# A nanobody for the HPt domain of Marispirochaeta aestuarii

A histidine, the kind of residue HPt domains use to relay phosphoryl groups, sits on a helix at the site considered here. The target is an HPt domain-containing protein from Marispirochaeta aestuarii, and the binder is a nanobody with three variable loops, CDR1 to CDR3. Nothing here is measured: every structure and outcome is a prediction.

Target sequence: METPFNQSMLQEIYEGDTDLFMELMEMVQNRVFDDMEEIRTLIRRNEHRQLRHKVHQTKSMLVSIAAGPSVSAAENLEAAVREGRDAEYSSLFSSLVFEIRALIAYYKEGNWRSHF

Starting nanobody: QVQLVESGGGLVQAGGSLRLSCTASGRTEGFIFVAWFRQAPGKERDRVSAIGWELGYTWYHDSVKGRFTISRDNAKNTVYLQMNSLKPEDTAVYYCAAFQYPSGHLTPADSYWGQGTQVTVSS

Numbering runs sequentially along each chain, with no antibody scheme, so that histidine is the target's H56. Every replacement is in the binder. Each mutant is made from the template, the best design so far, and compared with it.

## Y101G

Before Y101G in CDR3 goes on the order sheet, does it hurt binding? Yes, predicted binding suffers. Glycine removes an aromatic ring and loosens the backbone, but neither design docks convincingly, so contacts cannot explain the loss.

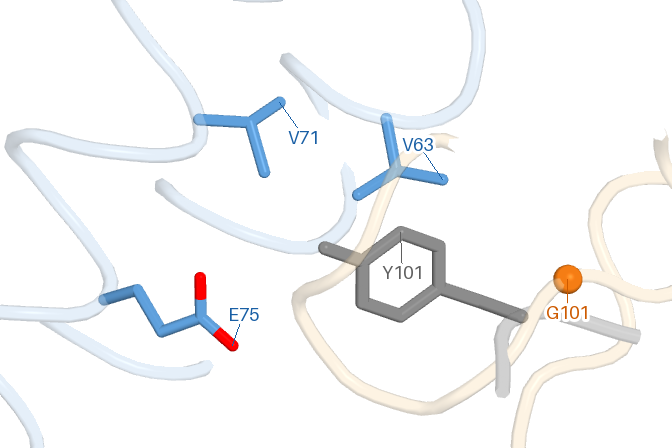
Y101G near target V63, V71 and E75, with the old side chain gray, the new one orange and target residues blue. Here and below, any dashes link polar atoms that lie close in one sampled model; the text counts only contacts that most of the models share.

## F33E

Can you tell whether F33E in CDR1 damages the interface? Yes, modelled binding likely suffers. A hydrophobic ring becomes a charged carboxylate, though with both placements uncertain, no particular contact can be blamed.

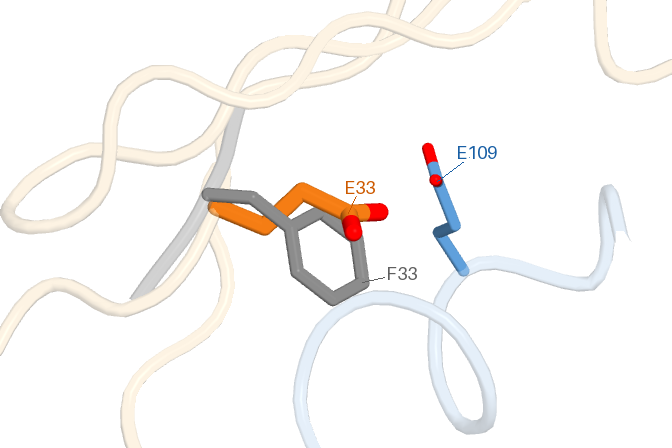
F33E near target E109, with the old binder laid onto the new pose.

## L55E

If L55E in CDR2 is the only difference, does binding stay the same? No, it is predicted to decrease. There is still no reliable pose. Burying a charge could be costly, but that is only a guess.

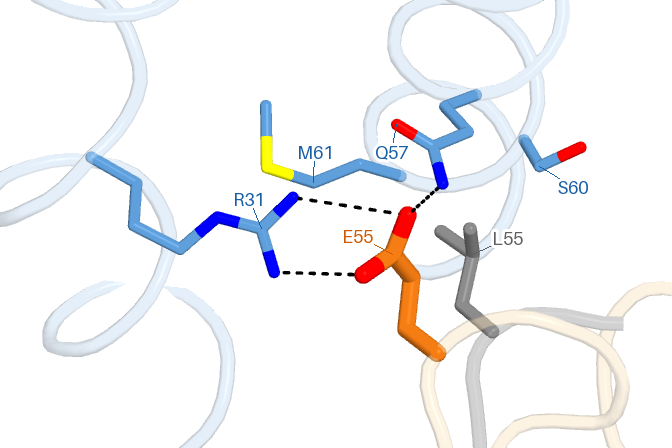
L55E with target R31, Q57, S60 and M61.

## L55F

Before we order L55F at the same position, does it hurt binding? No, it is predicted to help greatly. A credible pose appears, with F55 against the target's M27, S60, M61 and S64, and a backbone hydrogen bond linking it to target R31. A broad, nonpolar ring plausibly fills this methionine-lined patch better than leucine or glutamate. L55F enters the template.

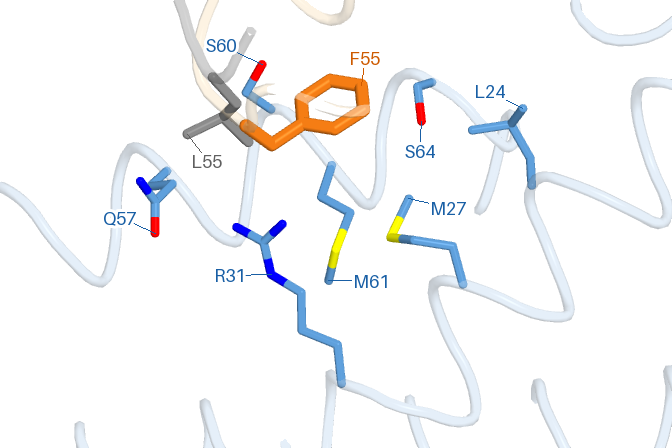
L55F among target M27, R31, S60, M61 and S64.

## I32F

Would you say I32F in CDR1 damages the interface? No, it likely benefits modelled binding. Isoleucine touches the target's S60, V63 and S64. Phenylalanine gives up S60 but reaches M9 and I13, apparently bridging hydrophobic residues on separate helices.

Elsewhere, the binder's framework R45 gains a salt bridge to target E15, its R47 hydrogen-bonds to the backbone of target I13, and its Y101 meets target E75. I32F is carried forward.

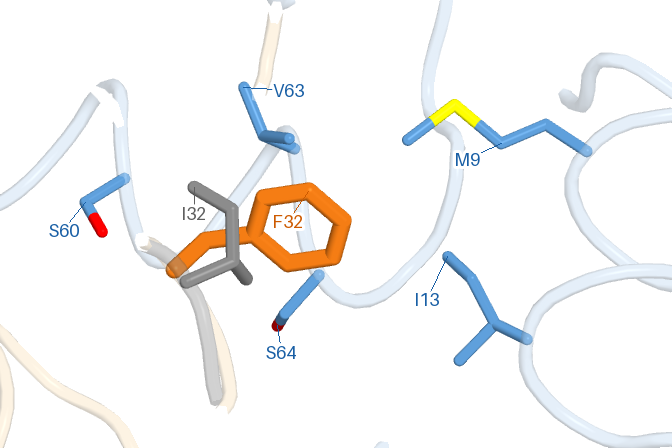
I32F with target M9, I13, S60, V63 and S64.

## F55H

With F55H as the only change, does binding hold steady? No, predicted binding falls sharply. Histidine keeps the target's M61 and hydrogen-bonds to S64, but loses M27, S60 and the backbone bond to R31. The smaller, polar ring seems a poor match for the methionines, and its hydrogen bond does not make up the difference.

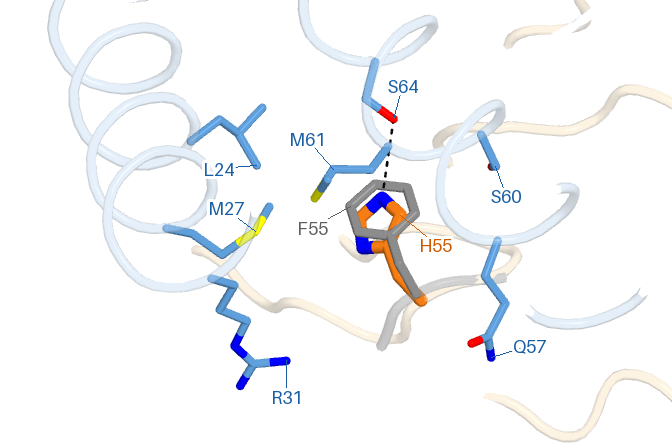
F55H beside target M27, S60, M61 and S64.

## E54D and L106Y

Before we order E54D in CDR2 with L106Y in CDR3, do they hurt binding? No, the prediction is essentially neutral. The shorter D54 hydrogen-bonds to the target's H56 but lets go of Q57 and S60. Y106 trades leucine's contacts with target M9, V63, A66 and V71 for hydrogen bonds involving E2 and N6, while staying on G68. Gains and losses may cancel, and the template stays.

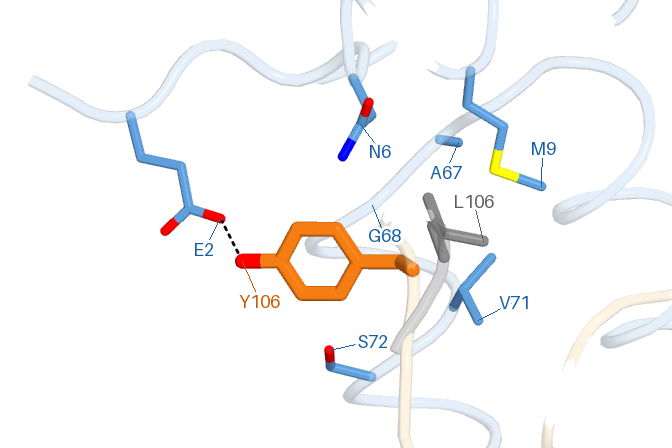
L106Y with target E2, N6, M9, G68 and V71.

## F32I and F99S

Can you tell whether F32I, together with F99S in CDR3, damages the interface? Yes, modelled binding likely suffers. I32 falls back to the target's S60, V63 and S64, leaving M9 and I13. The binder's R45 and R47 also lose their links to target E15 and I13. F99 only grazes target E12, and serine makes no lasting contact. Undoing the earlier gain at position 32 is a plausible cause, though F99S may contribute.

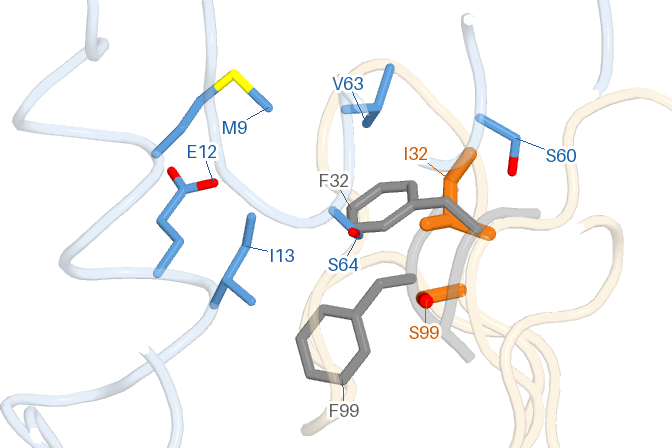
F32I and F99S with target M9, E12, I13, V63 and S64.

## Y57F and P102L

If Y57F in CDR2 and P102L in CDR3 are the only differences, is binding unchanged? No, it is predicted to increase. Y57 rests on the target's L24 and M27, while F57 also reaches L20 and E23. Shedding the hydroxyl may let the ring settle into this largely hydrophobic stretch.

Neither residue at position 102 holds the target, though replacing proline could reshape the loop. The binder's F33 and F99 gain contacts with target Y14 and I13, respectively. Credit cannot be divided, and both replacements join the template.

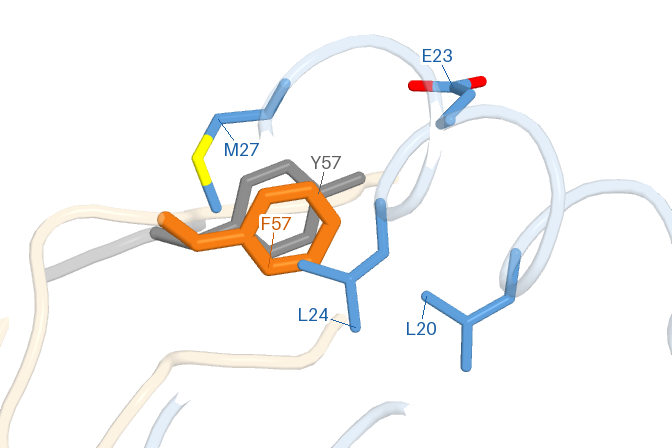
Y57F against target L20, E23, L24 and M27.

## G56A and F57E

Before G56A and F57E in CDR2 go on order, do they hurt binding? Yes, predicted binding suffers badly. E57 keeps only the target's M27, abandoning L20, E23 and L24. A carboxylate probably sits poorly between leucines and an acid. A56 loses glycine's faint contact with target M27 and R31 and may stiffen the loop, so either replacement could contribute.

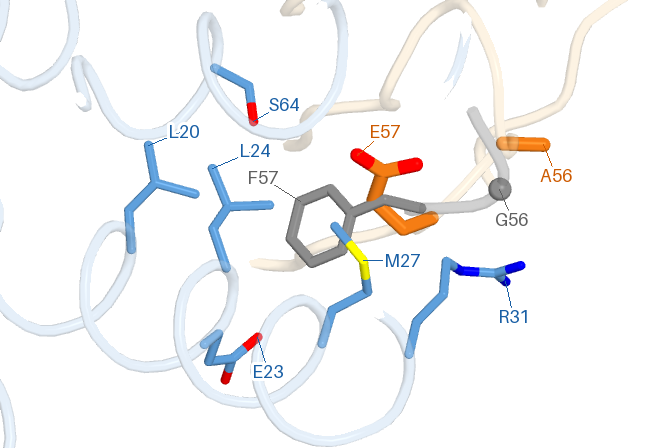
G56A and F57E with target L20, E23, L24, M27 and R31.

## E54N

Would you say E54N in CDR2 damages the interface? No, modelled binding likely holds. Asparagine leaves the target's H56, keeps the backbone hydrogen bond with Q57, and hydrogen-bonds to S60 where glutamate leans on it. This polar spot does not seem to need a negative charge. The template keeps E54.

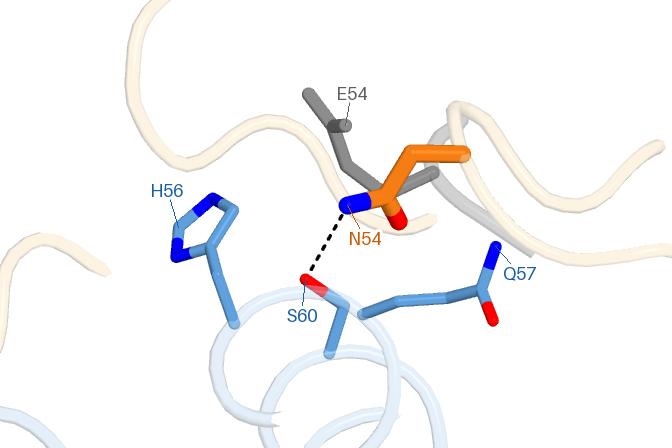
E54N beside target H56, Q57 and S60.

## T107L

If T107L in CDR3 is the sole difference, does binding stay the same? Yes, it is predicted to stay about level. Threonine just brushes the target's N6, and leucine finds no steady partner, so the added hydrophobic surface apparently goes unused. The replacement is not kept.

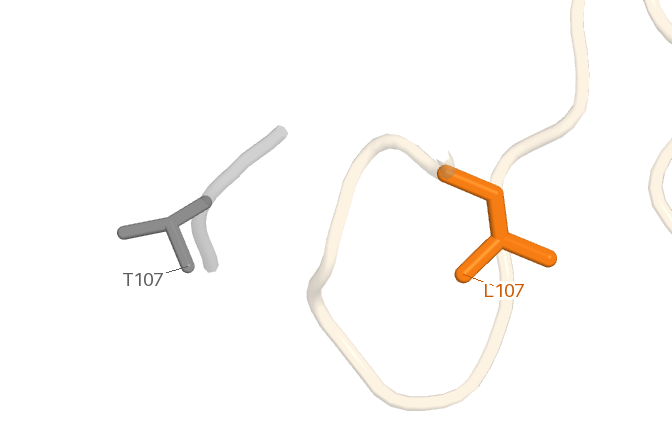
T107L, with the old binder laid onto the new pose and no target residue close enough to draw.

## F32I

Before we order F32I by itself, does it hurt binding? Yes, predicted binding suffers. Isoleucine again touches the target's S60, V63 and S64 but misses M9 and I13, and the binder's F33 slips off target Y14. This mutant isolates position 32 and supports the idea that phenylalanine's reach matters.

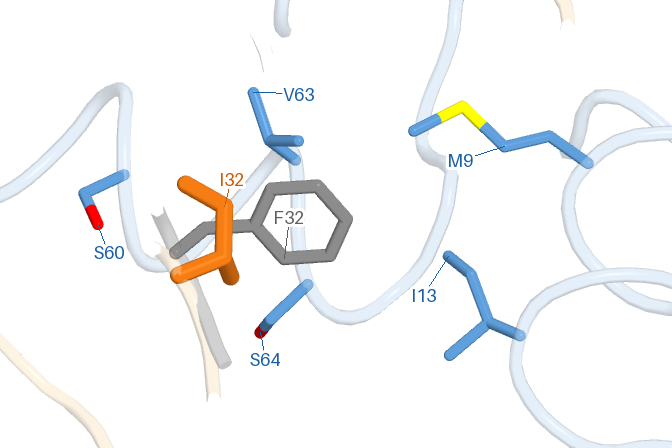
F32I with target M9, I13, S60, V63 and S64.

## E29D

Can you tell whether E29D in CDR1 damages the interface? No, modelled binding likely holds. Neither acid engages the target steadily, so shortening the side chain while keeping its charge changes little. E29 stays.

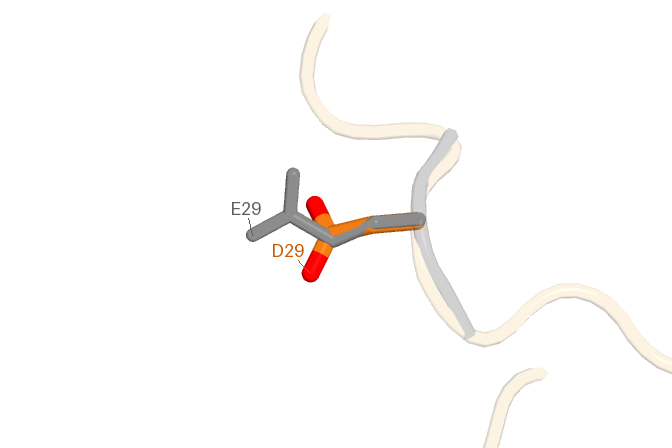
E29D, with no target residue close enough to draw.

## F32M and F33W

With only F32M and F33W changed in CDR1, is binding the same? No, predicted binding drops steeply. M32 touches the same target residues as F32: M9, I13, V63 and S64. W33 keeps target Y14 and L24 and adds L20, but loses I13 and S64. Tryptophan may be too bulky, or flexible methionine may fill its space less well than a ring. This pair cannot separate the two explanations.

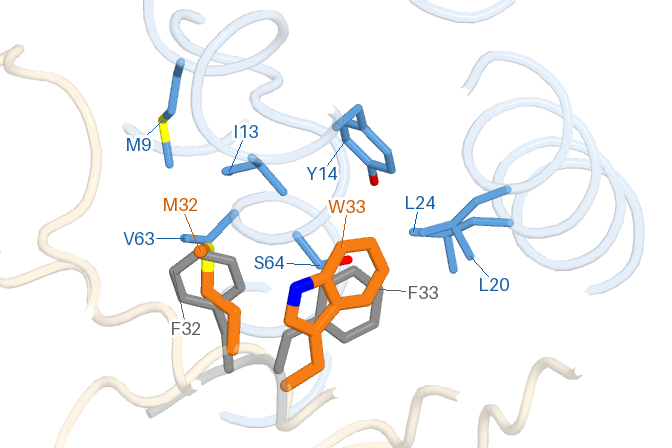
F32M and F33W among target M9, I13, Y14, L20, L24, V63 and S64.

## F33H, F55V, F99H and L106F

Before we order F33H, F55V, F99H and L106F, spread over all three loops, do they hurt binding? Yes, predicted binding suffers. H33 retains the target's S64 but loses I13, Y14 and L24, and the smaller V55 no longer reaches S64. H99 still touches target I13, while position 106 stays marginal. Reduced hydrophobic packing at 33 and 55 is a reasonable suspect, though neither is isolated.

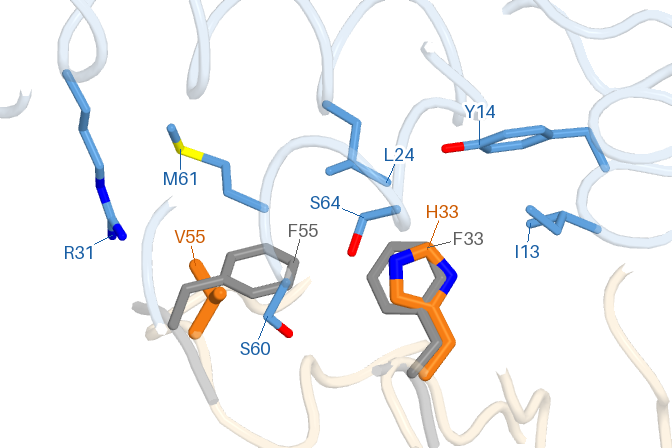
F55V and F33H with target I13, Y14, L24, S60, M61 and S64.

## F31W, F32T, F99M and G104L

Would you say F31W and F32T in CDR1, with F99M and G104L in CDR3, damage the interface? Yes, modelled binding likely suffers heavily. T32 keeps the target's V63 and S64 but, like isoleucine, falls short of M9 and I13. W31 skims target S60 as phenylalanine does, M99 keeps I13, and L104 settles against E75. The loss at 32 fits earlier mutants, but the other replacements may deepen it.

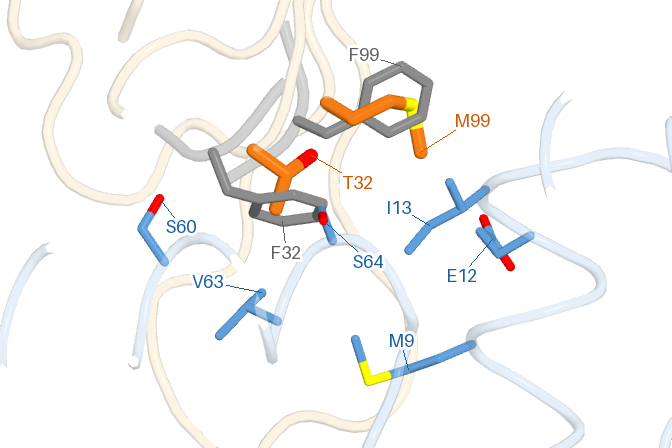
F32T and F99M with target M9, I13, V63 and S64.

## G56D, L106P, A109V and S111A

If G56D in CDR2 comes with L106P, A109V and S111A in CDR3, does binding stay the same? No, it is predicted to increase. Where A109 only grazes the target's M9 and E12, V109 presses against both and adds I13. The binder's Y101 and P108 also gain contact with M9.

D56, like glycine, lies at the fringe of target M27 and R31. P106 has no steady contact, and A111 just reaches target E12. Closer packing around M9 may explain the gain, but no replacement is tested alone. All four are carried forward.

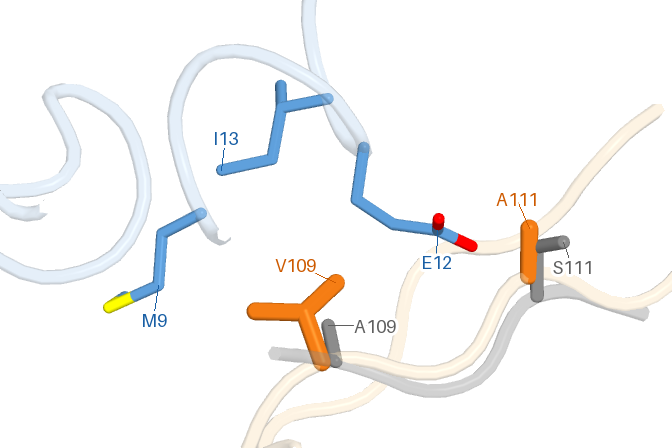
A109V and S111A beside target M9, E12 and I13.

## F33W, E54P, F55L and Y101F

Before F33W, E54P, F55L and Y101F go on the order sheet, do they hurt binding? Yes, predicted binding suffers severely, and the mutant no longer docks reliably. In the template, F33 touches target I13, F55 covers the methionine patch, and E54 and Y101 hydrogen-bond to target H56 and E75, respectively. Proline and phenylalanine cannot make those side-chain bonds, and leucine restores the starting residue at 55. Any of the four replacements could contribute.

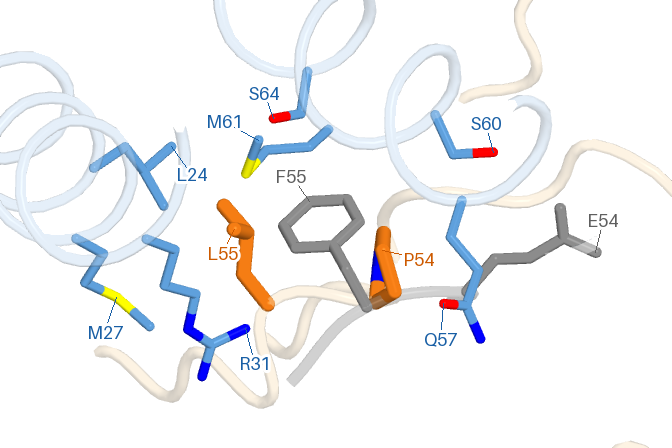
F55L and E54P with target M27, Q57, S60, M61 and S64.

## What this target wants from a binder

The best design carries I32F, L55F, G56D, Y57F, P102L, L106P, A109V and S111A. Its predicted binding is far better than the start's, and its interface is modelled with confidence.

Final nanobody: QVQLVESGGGLVQAGGSLRLSCTASGRTEGFFFVAWFRQAPGKERDRVSAIGWEFDFTWYHDSVKGRFTISRDNAKNTVYLQMNSLKPEDTAVYYCAAFQYLSGHPTPVDAYWGQGTQVTVSS

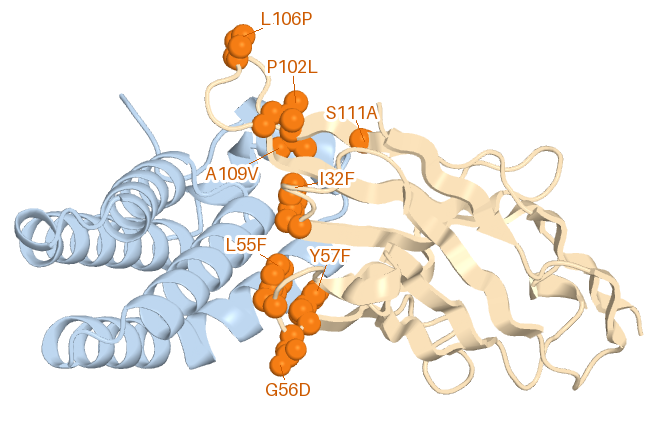
The final complex, with the target pale blue, the binder pale orange and side chains that differ from the start as orange spheres.

Above all, the predictions favor phenylalanine at binder position 55, against target M27, S60, M61 and S64, and at 32, against I13, V63 and S64. Both preferences rest on single replacements. Combined replacements also favor F57 along target L20 to M27, and a small hydrophobic residue such as V109 near target M9 and I13, which the binder's F33 and F99 also touch.

Polar contacts surround this core. The binder's Y101 and S103 hydrogen-bond to target E75, and its W59 to E23. Framework R45 and R47 form salt bridges with target E15 and D17, so these arginines look worth keeping, although neither is varied. Position 54 tolerates acid or amide near target H56, and positions 29 and 107 appear permissive.

The predictions argue against shrinking the rings at 32, 55 and 101, or placing charged or polar side chains at 33, 55 and 57. Bigger is not automatically better, since both mutants with W33 fare much worse, albeit alongside other replacements. What the predictions favor is well-fitted phenylalanines on the target's hydrophobic helix faces, with charges at the rim.